Mutations in an antibody Fv against bacterial 3-oxoacyl-ACP synthase

Target, bacterial 3-oxoacyl-ACP synthase: MTLPKFLLADNSNFPEDIFVLHTEFPRFVINLKDDEIEWFEDLTGEKEEDIATELADLMDKAGAFYDEEIKQYE

Starting Fv, numbered sequentially along each chain: VH: EVQLQQSGAELARPGASVKLSCKASGYTMFLDSIQWVKQRPGQGLEWIGAISFYRGKARYIQNFKGKATLTADKSSSTAYMQLSSLASEDSAVYYCARKNILTPSRDMDYWGQGTSVTVSS VL: DIVMTQSPASLSMAIGEKVTIRCITSTDAGWYLNWYQQKPGEPPKLLISEANKLQPGVPSRFSSSGYGTDFVFTIENMLSEDVADYYCLQYDKRDQTFGGGTKLEIK

Modelled complex:
Amino acid sequence: MTLPKFLLADNSNFPEDIFVLHTEFPRFVINLKDDEIEWFEDLTGEKEEDIATELADLMDKAGAFYDEEIKQYE
Amino acid sequence: EVQLQQSGAELARPGASVKLSCKASGYTMFLDSIQWVKQRPGQGLEWIGAISFYRGKARYIQNFKGKATLTADKSSSTAYMQLSSLASEDSAVYYCARKNILTPSRDMDYWGQGTSVTVSS
Amino acid sequence: DIVMTQSPASLSMAIGEKVTIRCITSTDAGWYLNWYQQKPGEPPKLLISEANKLQPGVPSRFSSSGYGTDFVFTIENMLSEDVADYYCLQYDKRDQTFGGGTKLEIK
């Protein structure tokens, strides 16, 4: 099975939360309600500078993915 | 190296407001939020809330809703906490902190030096 | 609200003795409990993460164990430099809750 890069996740116990999963390295879930991230990678020994631009870009893409997805339900 | 530089000590009257700053040196202003922690003299630590540099969203524990207002300025890499309607119980040291983004645990292991706020009658 | 019960509130120990501090949570924390050391005039310093992971540069005489709601922090062979306040922290991705703290002094 080939996974899409982003998935919209839902949990009925958290109806106001908006979870977007990034399925490729670096894997994370962002909650677009408060922009908090669950980070699933161990990058000990790396420099934050080296990964910062990529992560910021992916957070923007996660937001854009959600905006496009909700158009289907309108 | 990530460093958090906090603004200097504040002396204020009851009912006034103060605005504390926390300047982050480093690269990654969009990736994580700045955490704020209160410590009254001789007392323990109390988490206040967090402010995200990404889209400026803030989160507070119940006790600080209406007392604290968290904001962030991406261009200066600076987070702010405004404390309003100051009373004697607001006299404390206020820390800013940031989580480590290189590990899955994302522990608060980068701390500012603290800012002392004294509310005098 | 999560309630963190940390005990004892203060402790006087002789050099070389074993220090034991407990933290009990009102909700299941799993492994998500940290221990901090704070010396006067300084910010807190992280010693142990995820209930039992010693941070780089922290001496091996420090340890912790526990899971769920009951956690224990230990200093083997107390030294004078260990005089400090100690805090447990239950964390999740959003909210942080500190224990009430333990003041550790030399007898």

All structures and binding effects described here were computed, and none was measured.

1. The first mutant was heavy F30Y+S33D+R98H. Heavy Phe30 had rested on target Ala56, heavy Ser33 had grazed target Glu36, and heavy Arg98 had formed a salt bridge with target Glu48. The mutant was predicted to bind more weakly than the starting design. Its placement was uncertain, but removing a positive charge and adding a negative one near glutamates probably worked against it.

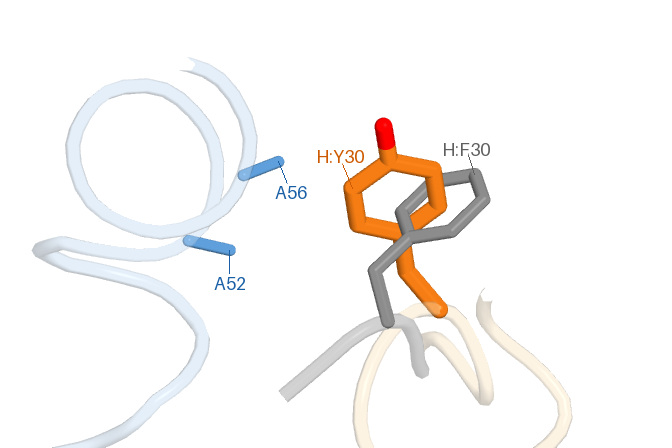
Heavy F30Y beside target Ala52 and Ala56, with the old side chain gray, the new one orange and the target residues blue. Here and below, any dashes link polar atoms that lie close in one sampled model; the text counts only contacts that most of the models share.

2. In heavy Y27H+T28V+F30M+I101L, the tyrosine had lain against target Glu48 and Glu49, the phenylalanine against target Ala56, and the threonine had lacked a steady partner. The isoleucine had touched target Glu48 and made a backbone hydrogen bond to target Trp39. The calculation disfavored the set relative to the start. No reliable structure emerged, though losing both aromatic rings may have cost packing against the target helix.

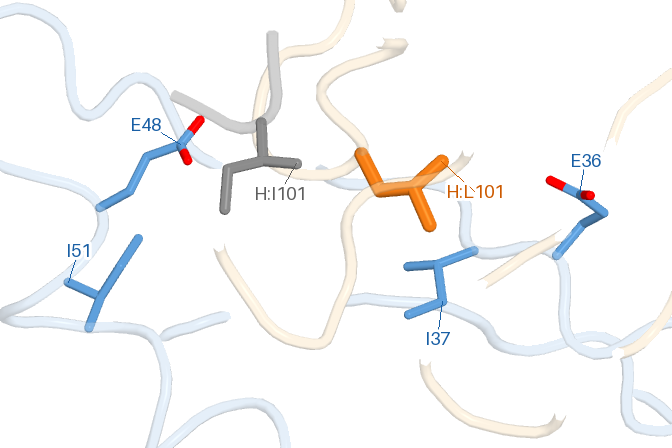
Heavy I101L, overlaid on the earlier design's pose, with target Glu36, Ile37, Glu48 and Ile51.

3. Heavy L31S+L102W+T103S+Y110M replaced two packed leucines and two lightly touching residues. Heavy Leu31 had met target Leu55, while heavy Leu102 had nestled among target Leu43, Glu46, Glu48 and Ile51. Binding was predicted to be much weaker than at the start. The complex could not be modelled reliably; serine may have offered too little nonpolar surface, and tryptophan too much bulk.

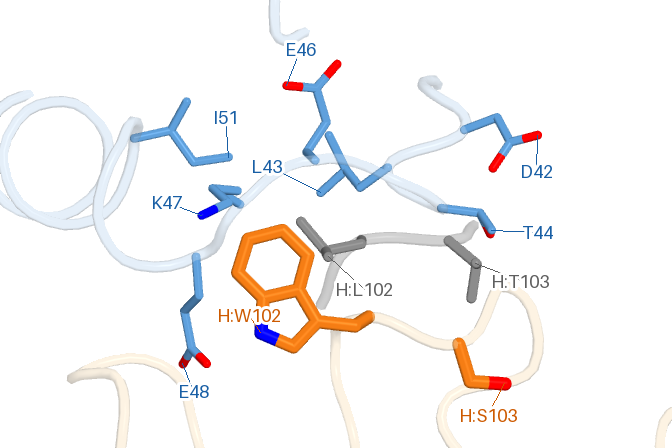
Heavy L102W+T103S with target Leu43, Thr44, Glu46, Glu48 and Ile51.

4. Heavy Y27K+S33R+K57Q changed the tyrosine on target Glu48 and Glu49, the serine near target Glu36, and a lysine hydrogen-bonded to the backbone of target Leu32 and Lys33. Predicted binding was essentially unchanged, and the starting design stayed. Heavy Arg33 gained a salt bridge to target Glu36, but heavy Lys27 only brushed target Glu48 and heavy Gln57 lacked the lysine's hydrogen bonds. Gains and losses plausibly cancelled.

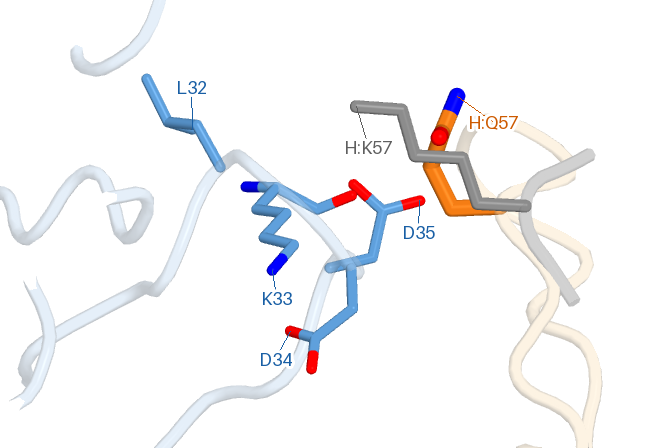
Heavy K57Q with target Leu32, Lys33, Asp34 and Asp35.

5. Heavy S33R+Y54R+R98N altered the serine near target Glu36, the arginine paired with target Glu48, and a tyrosine that had touched target Asp35 and Met59 and hydrogen-bonded to target Asp60. It was predicted to impair binding severely against the start. No dependable pose was found. Since heavy S33R had been tolerated in mutant 4, suspicion fell more on the other two mutations.

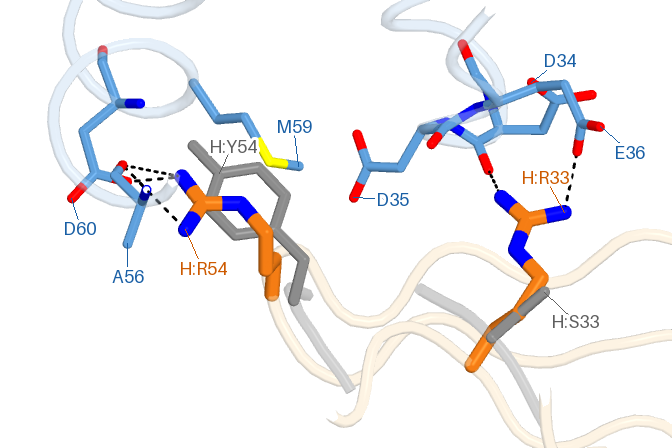
Heavy Y54R+S33R with target Asp35, Glu36, Met59 and Asp60.

6. Heavy M29F+S33N was combined with light L33F. Of the old residues, only heavy Ser33 had reached the target, lightly, at Glu36. The mutant was predicted to bind more tightly and became the best design so far. Heavy Asn33 hydrogen-bonded to target Glu36 and the backbone of target Asp34, and heavy Ser52 gained a hydrogen bond to target Asp35. Neither phenylalanine made steady contact, so the amide's longer reach was the likeliest explanation, although indirect effects remained possible.

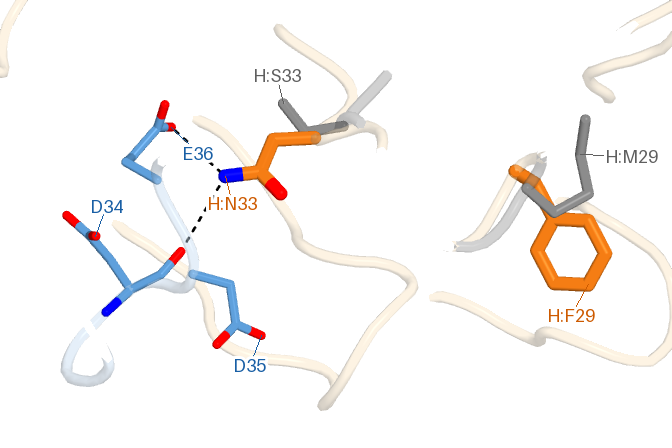
Heavy S33N+M29F with target Asp34, Asp35 and Glu36.

7. Heavy R55F+L102N+P104Y came next. The arginine had bonded to target Asp35 and the backbone of target Leu32, the leucine had contacted target Leu43, Glu48 and Ile51, and the proline had rested on target Glu41 and Asp42. Against the best design so far, the predicted effect was strongly negative. The new contacts were unresolved, but giving up both a salt bridge and nonpolar packing was a plausible cause.

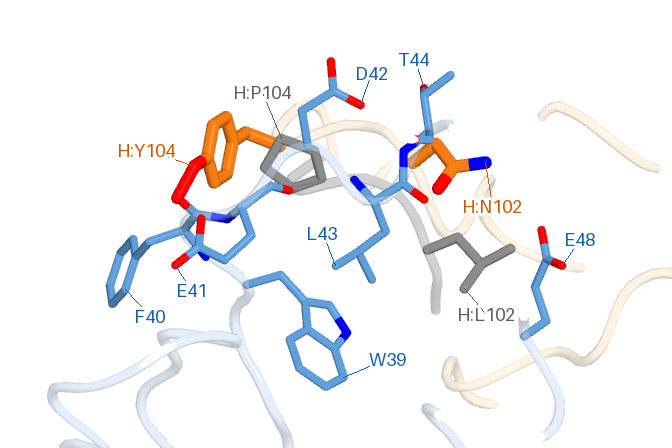
Heavy L102N+P104Y with target Glu41, Asp42, Leu43 and Glu48.

8. Heavy N33G+R55Y accompanied light R94Y. Heavy Asn33 had hydrogen-bonded to target Asp34 and Glu36, heavy Arg55 had paired with target Asp35, and light Arg94 with target Asp17 and Asp34. The combination was expected to hurt binding greatly. It gave no trustworthy structure, although glycine and tyrosine were presumably poor substitutes for an amide and two cations facing so many carboxylates.

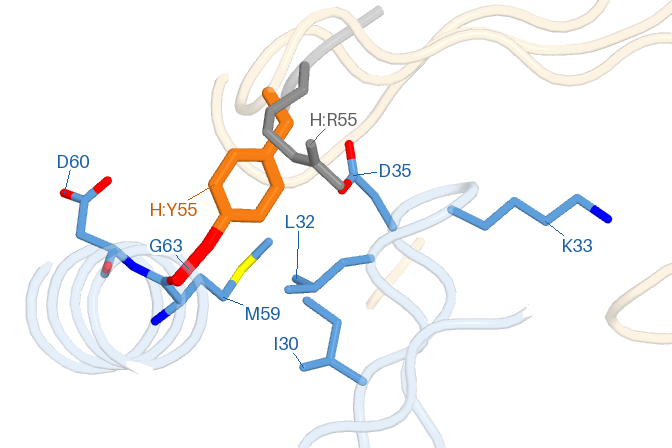
Heavy R55Y with target Leu32, Lys33, Asp35 and Met59.

9. In heavy L31V+Y54H+K57R, the leucine had touched target Leu55, Ala56 and Met59, the tyrosine target Asp35, Met59 and Asp60, and the lysine target Lys33 through Asp35. The set was predicted to improve binding over mutant 6 and was carried forward. The Fv shifted: heavy Val31 met target Ala52, Leu55 and Ala56, and heavy His54 hydrogen-bonded to target Asp60 and the backbone of target Ala56. Heavy Arg57 kept the lysine's neighbors. The smaller residues at heavy 31 and 54 may have fitted the helix better, even though heavy Arg98 lost its salt bridge.

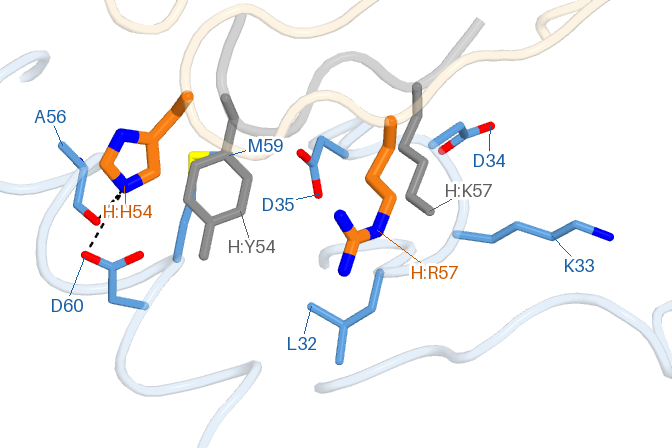
Heavy Y54H+K57R with target Lys33, Asp34, Asp35, Ala56, Met59 and Asp60.

10. Heavy F30I+S52D+R55D+G56E replaced the phenylalanine lying on target Ala52, Thr53 and Ala56, together with three neighbors of target Asp35: a hydrogen-bonded serine, a salt-bridged arginine and a glancing glycine. The calculation strongly disfavored it relative to mutant 9. No pose was reliable, but three new carboxylates around an aspartate suggested electrostatic repulsion.

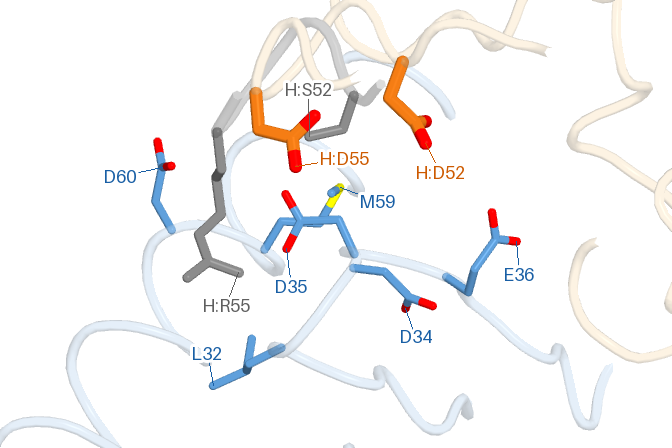
Heavy R55D+S52D with target Leu32, Asp34, Asp35 and Glu36.

11. Heavy I101L+P104L+R106F lay wholly in CDR-H3. The isoleucine's backbone had bonded to target Trp39, the proline had lacked steady contact, and the arginine had engaged target Ile37 and Glu38. Predicted binding hardly moved, and mutant 9 was retained. Heavy Leu101 reached target Glu48 and Ala52, and heavy Leu104 met target Trp39, while heavy Phe106 found no lasting partner. Added packing may have offset the arginine's lost polar bonds.

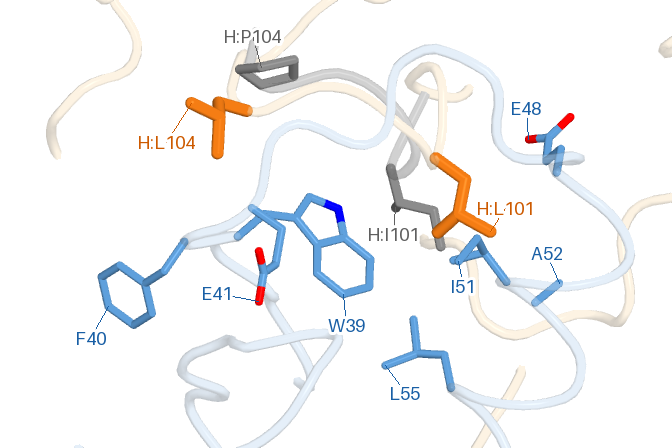
Heavy I101L+P104L with target Trp39, Glu48, Ile51 and Ala52.

12. Before heavy N33R+R59Y+L102N, the asparagine had hydrogen-bonded to target Glu36, the arginine had paired with target Asp34, and the leucine had leaned on target Glu48. The mutant was predicted to bind far more weakly than the best design so far. Heavy Arg33 took over the salt bridge to target Asp34, and heavy Asn102 bonded to the backbone of target Thr44 and Glu46. These bonds apparently could not repay the losses, which included packing at heavy 27, 28 and 102.

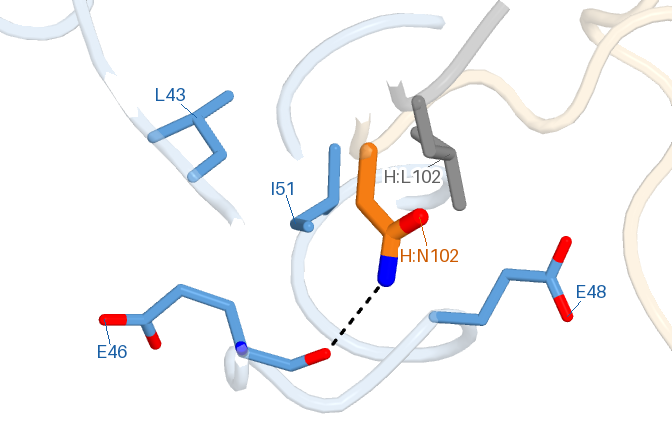
Heavy L102N with target Leu43, Glu46, Glu48 and Ile51.

13. Heavy F30I+R106F was joined by light R94S. Heavy Phe30 had covered target Ala52, Thr53 and Ala56, while the heavy and light arginines had paired with target Glu38 and Asp17, respectively. The predicted effect was about neutral, leaving mutant 9 in place. Heavy Ile30 kept only target Ala56, and both salt bridges vanished. A shift in pose brought heavy Val31 onto target Met59 and heavy Arg59 onto target Glu36, perhaps compensating.

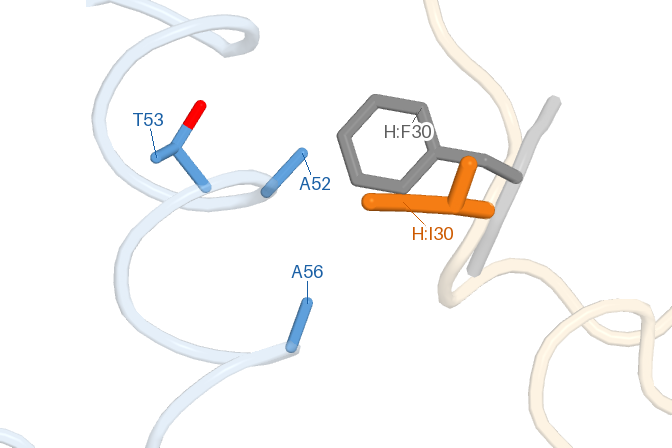
Heavy F30I with target Ala52, Thr53 and Ala56.

14. Heavy F30M+R57E+L102F changed the same phenylalanine, the arginine alongside target Lys33 through Asp35, and the leucine on target Glu48. It was expected to hurt binding. Heavy Met30 lost steady contact and heavy Glu57 sat beside two target aspartates, whereas heavy Phe102 spread over target Trp39, Glu48, Ile51 and Ala52. Repulsion and lost packing in CDR-H1 may have outweighed the ring's new contacts.

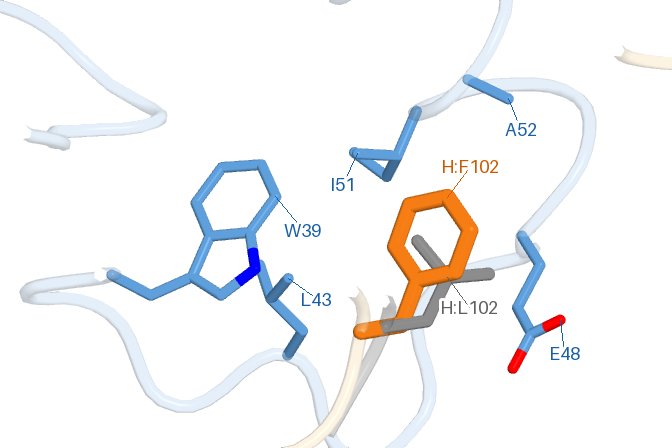
Heavy L102F with target Trp39, Glu48, Ile51 and Ala52.

15. Heavy F30W+S52D+I101L replaced the phenylalanine on the target helix, the serine bonded to target Asp35, and the isoleucine whose backbone held target Trp39. The predicted effect relative to mutant 9 was negative. In a shifted pose, heavy Leu101 lay against target Glu48, Ile51 and Ala52, but heavy Trp30 merely skimmed the helix and heavy Asp52 faced target Asp35. The like charges and poorly seated ring were the likelier liabilities.

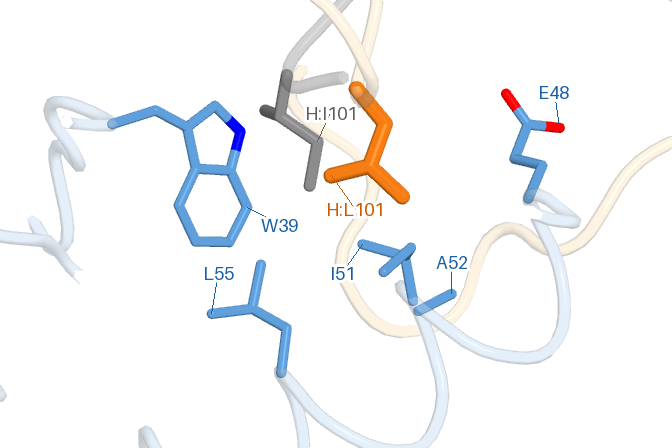
Heavy I101L with target Trp39, Glu48, Ile51 and Ala52.

16. In heavy D32S+K99R+I101L+P104L, the aspartate and proline had lacked steady contacts, the lysine had paired with target Glu36, and the isoleucine's backbone had bonded to target Trp39. The mutant was predicted to bind far more tightly and became the best design so far. Heavy Arg99 kept the salt bridge and added a hydrogen bond to the backbone of target Ile37. Heavy Leu101 settled against target Ile37 and Met59, and heavy Leu104 against target Trp39. Heavy Ser32 made no steady contact, but removing a negative charge may have eased repulsion. Both leucines had appeared in the neutral mutant 11, and no single mutation could be credited.

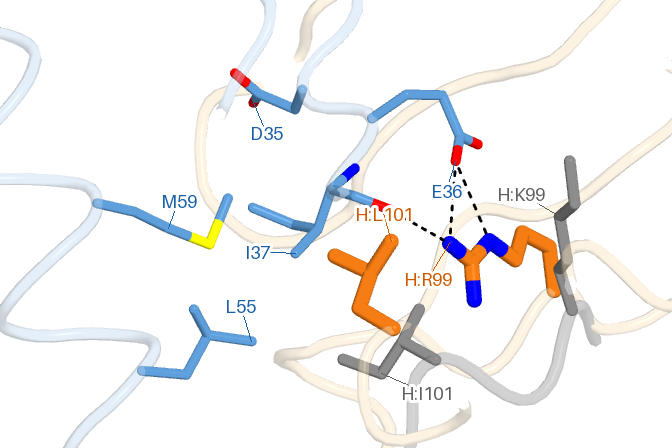
Heavy I101L+K99R with target Glu36, Ile37, Leu55 and Met59.

17. Heavy F30G+L104V was paired with light R94K. Heavy Phe30 had rested on target Ala52 and Ala56, heavy Leu104 on target Trp39, and light Arg94 on target Phe14 and Asp17. The set was predicted to impair binding greatly compared with mutant 16. Light Lys94 preserved a salt bridge to target Asp17, but heavy Gly30 lost contact and heavy Val104 scarcely reached target Trp39. Reduced packing at all three sites was the probable cause.

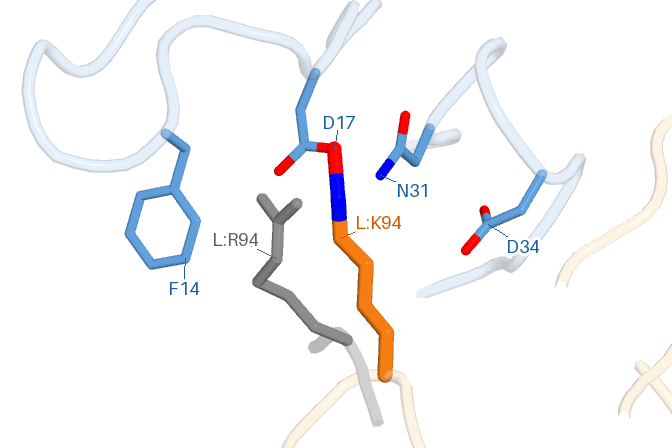
Light R94K with target Phe14, Asp17, Asn31 and Asp34.

Mutant 16 was the best design overall and was predicted to bind far more tightly than the start. It carried heavy M29F+L31V+D32S+S33N+Y54H+K57R+K99R+I101L+P104L and light L33F.

Its sequence was: VH: EVQLQQSGAELARPGASVKLSCKASGYTFFVSNIQWVKQRPGQGLEWIGAISFHRGRARYIQNFKGKATLTADKSSSTAYMQLSSLASEDSAVYYCARRNLLTLSRDMDYWGQGTSVTVSS VL: DIVMTQSPASLSMAIGEKVTIRCITSTDAGWYFNWYQQKPGEPPKLLISEANKLQPGVPSRFSSSGYGTDFVFTIENMLSEDVADYYCLQYDKRDQTFGGGTKLEIK

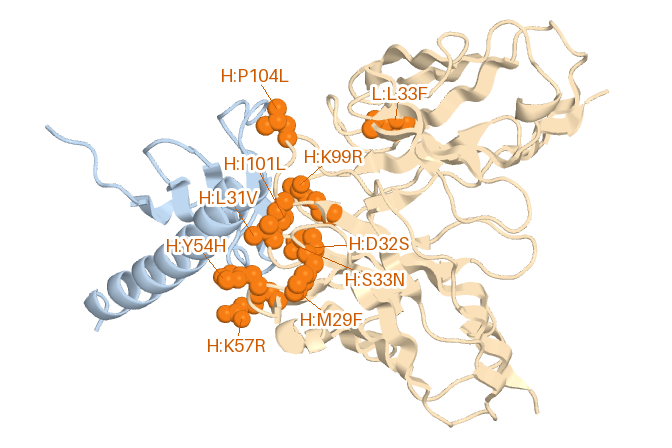
The whole final complex, with the target pale blue, the binder pale orange and the side chains that differ from the start as orange spheres.

The predictions favored cations and hydrogen-bond donors against the target's acidic residues, although mutations were always judged in groups. Heavy Asn33, Ser52, Arg55, Arg59 and Arg99 surrounded target Asp34 through Glu36, and heavy His54 bonded to target Asp60. Heavy Arg106 and light Arg94 added salt bridges but appeared more dispensable.

On the target's nonpolar surface, the calculation favored mostly medium-sized hydrophobic side chains: heavy Phe30 and Val31 over target Ala52 and Ala56, heavy Leu101 on target Ile37 and Met59, heavy Leu102 on target Ile51 and Ala52, and heavy Leu104 on target Trp39. It disfavored every mutant that introduced an acid into CDR-H1 or CDR-H2, replaced heavy Arg55 or Leu102, or put glycine, methionine, tyrosine or tryptophan at heavy 30.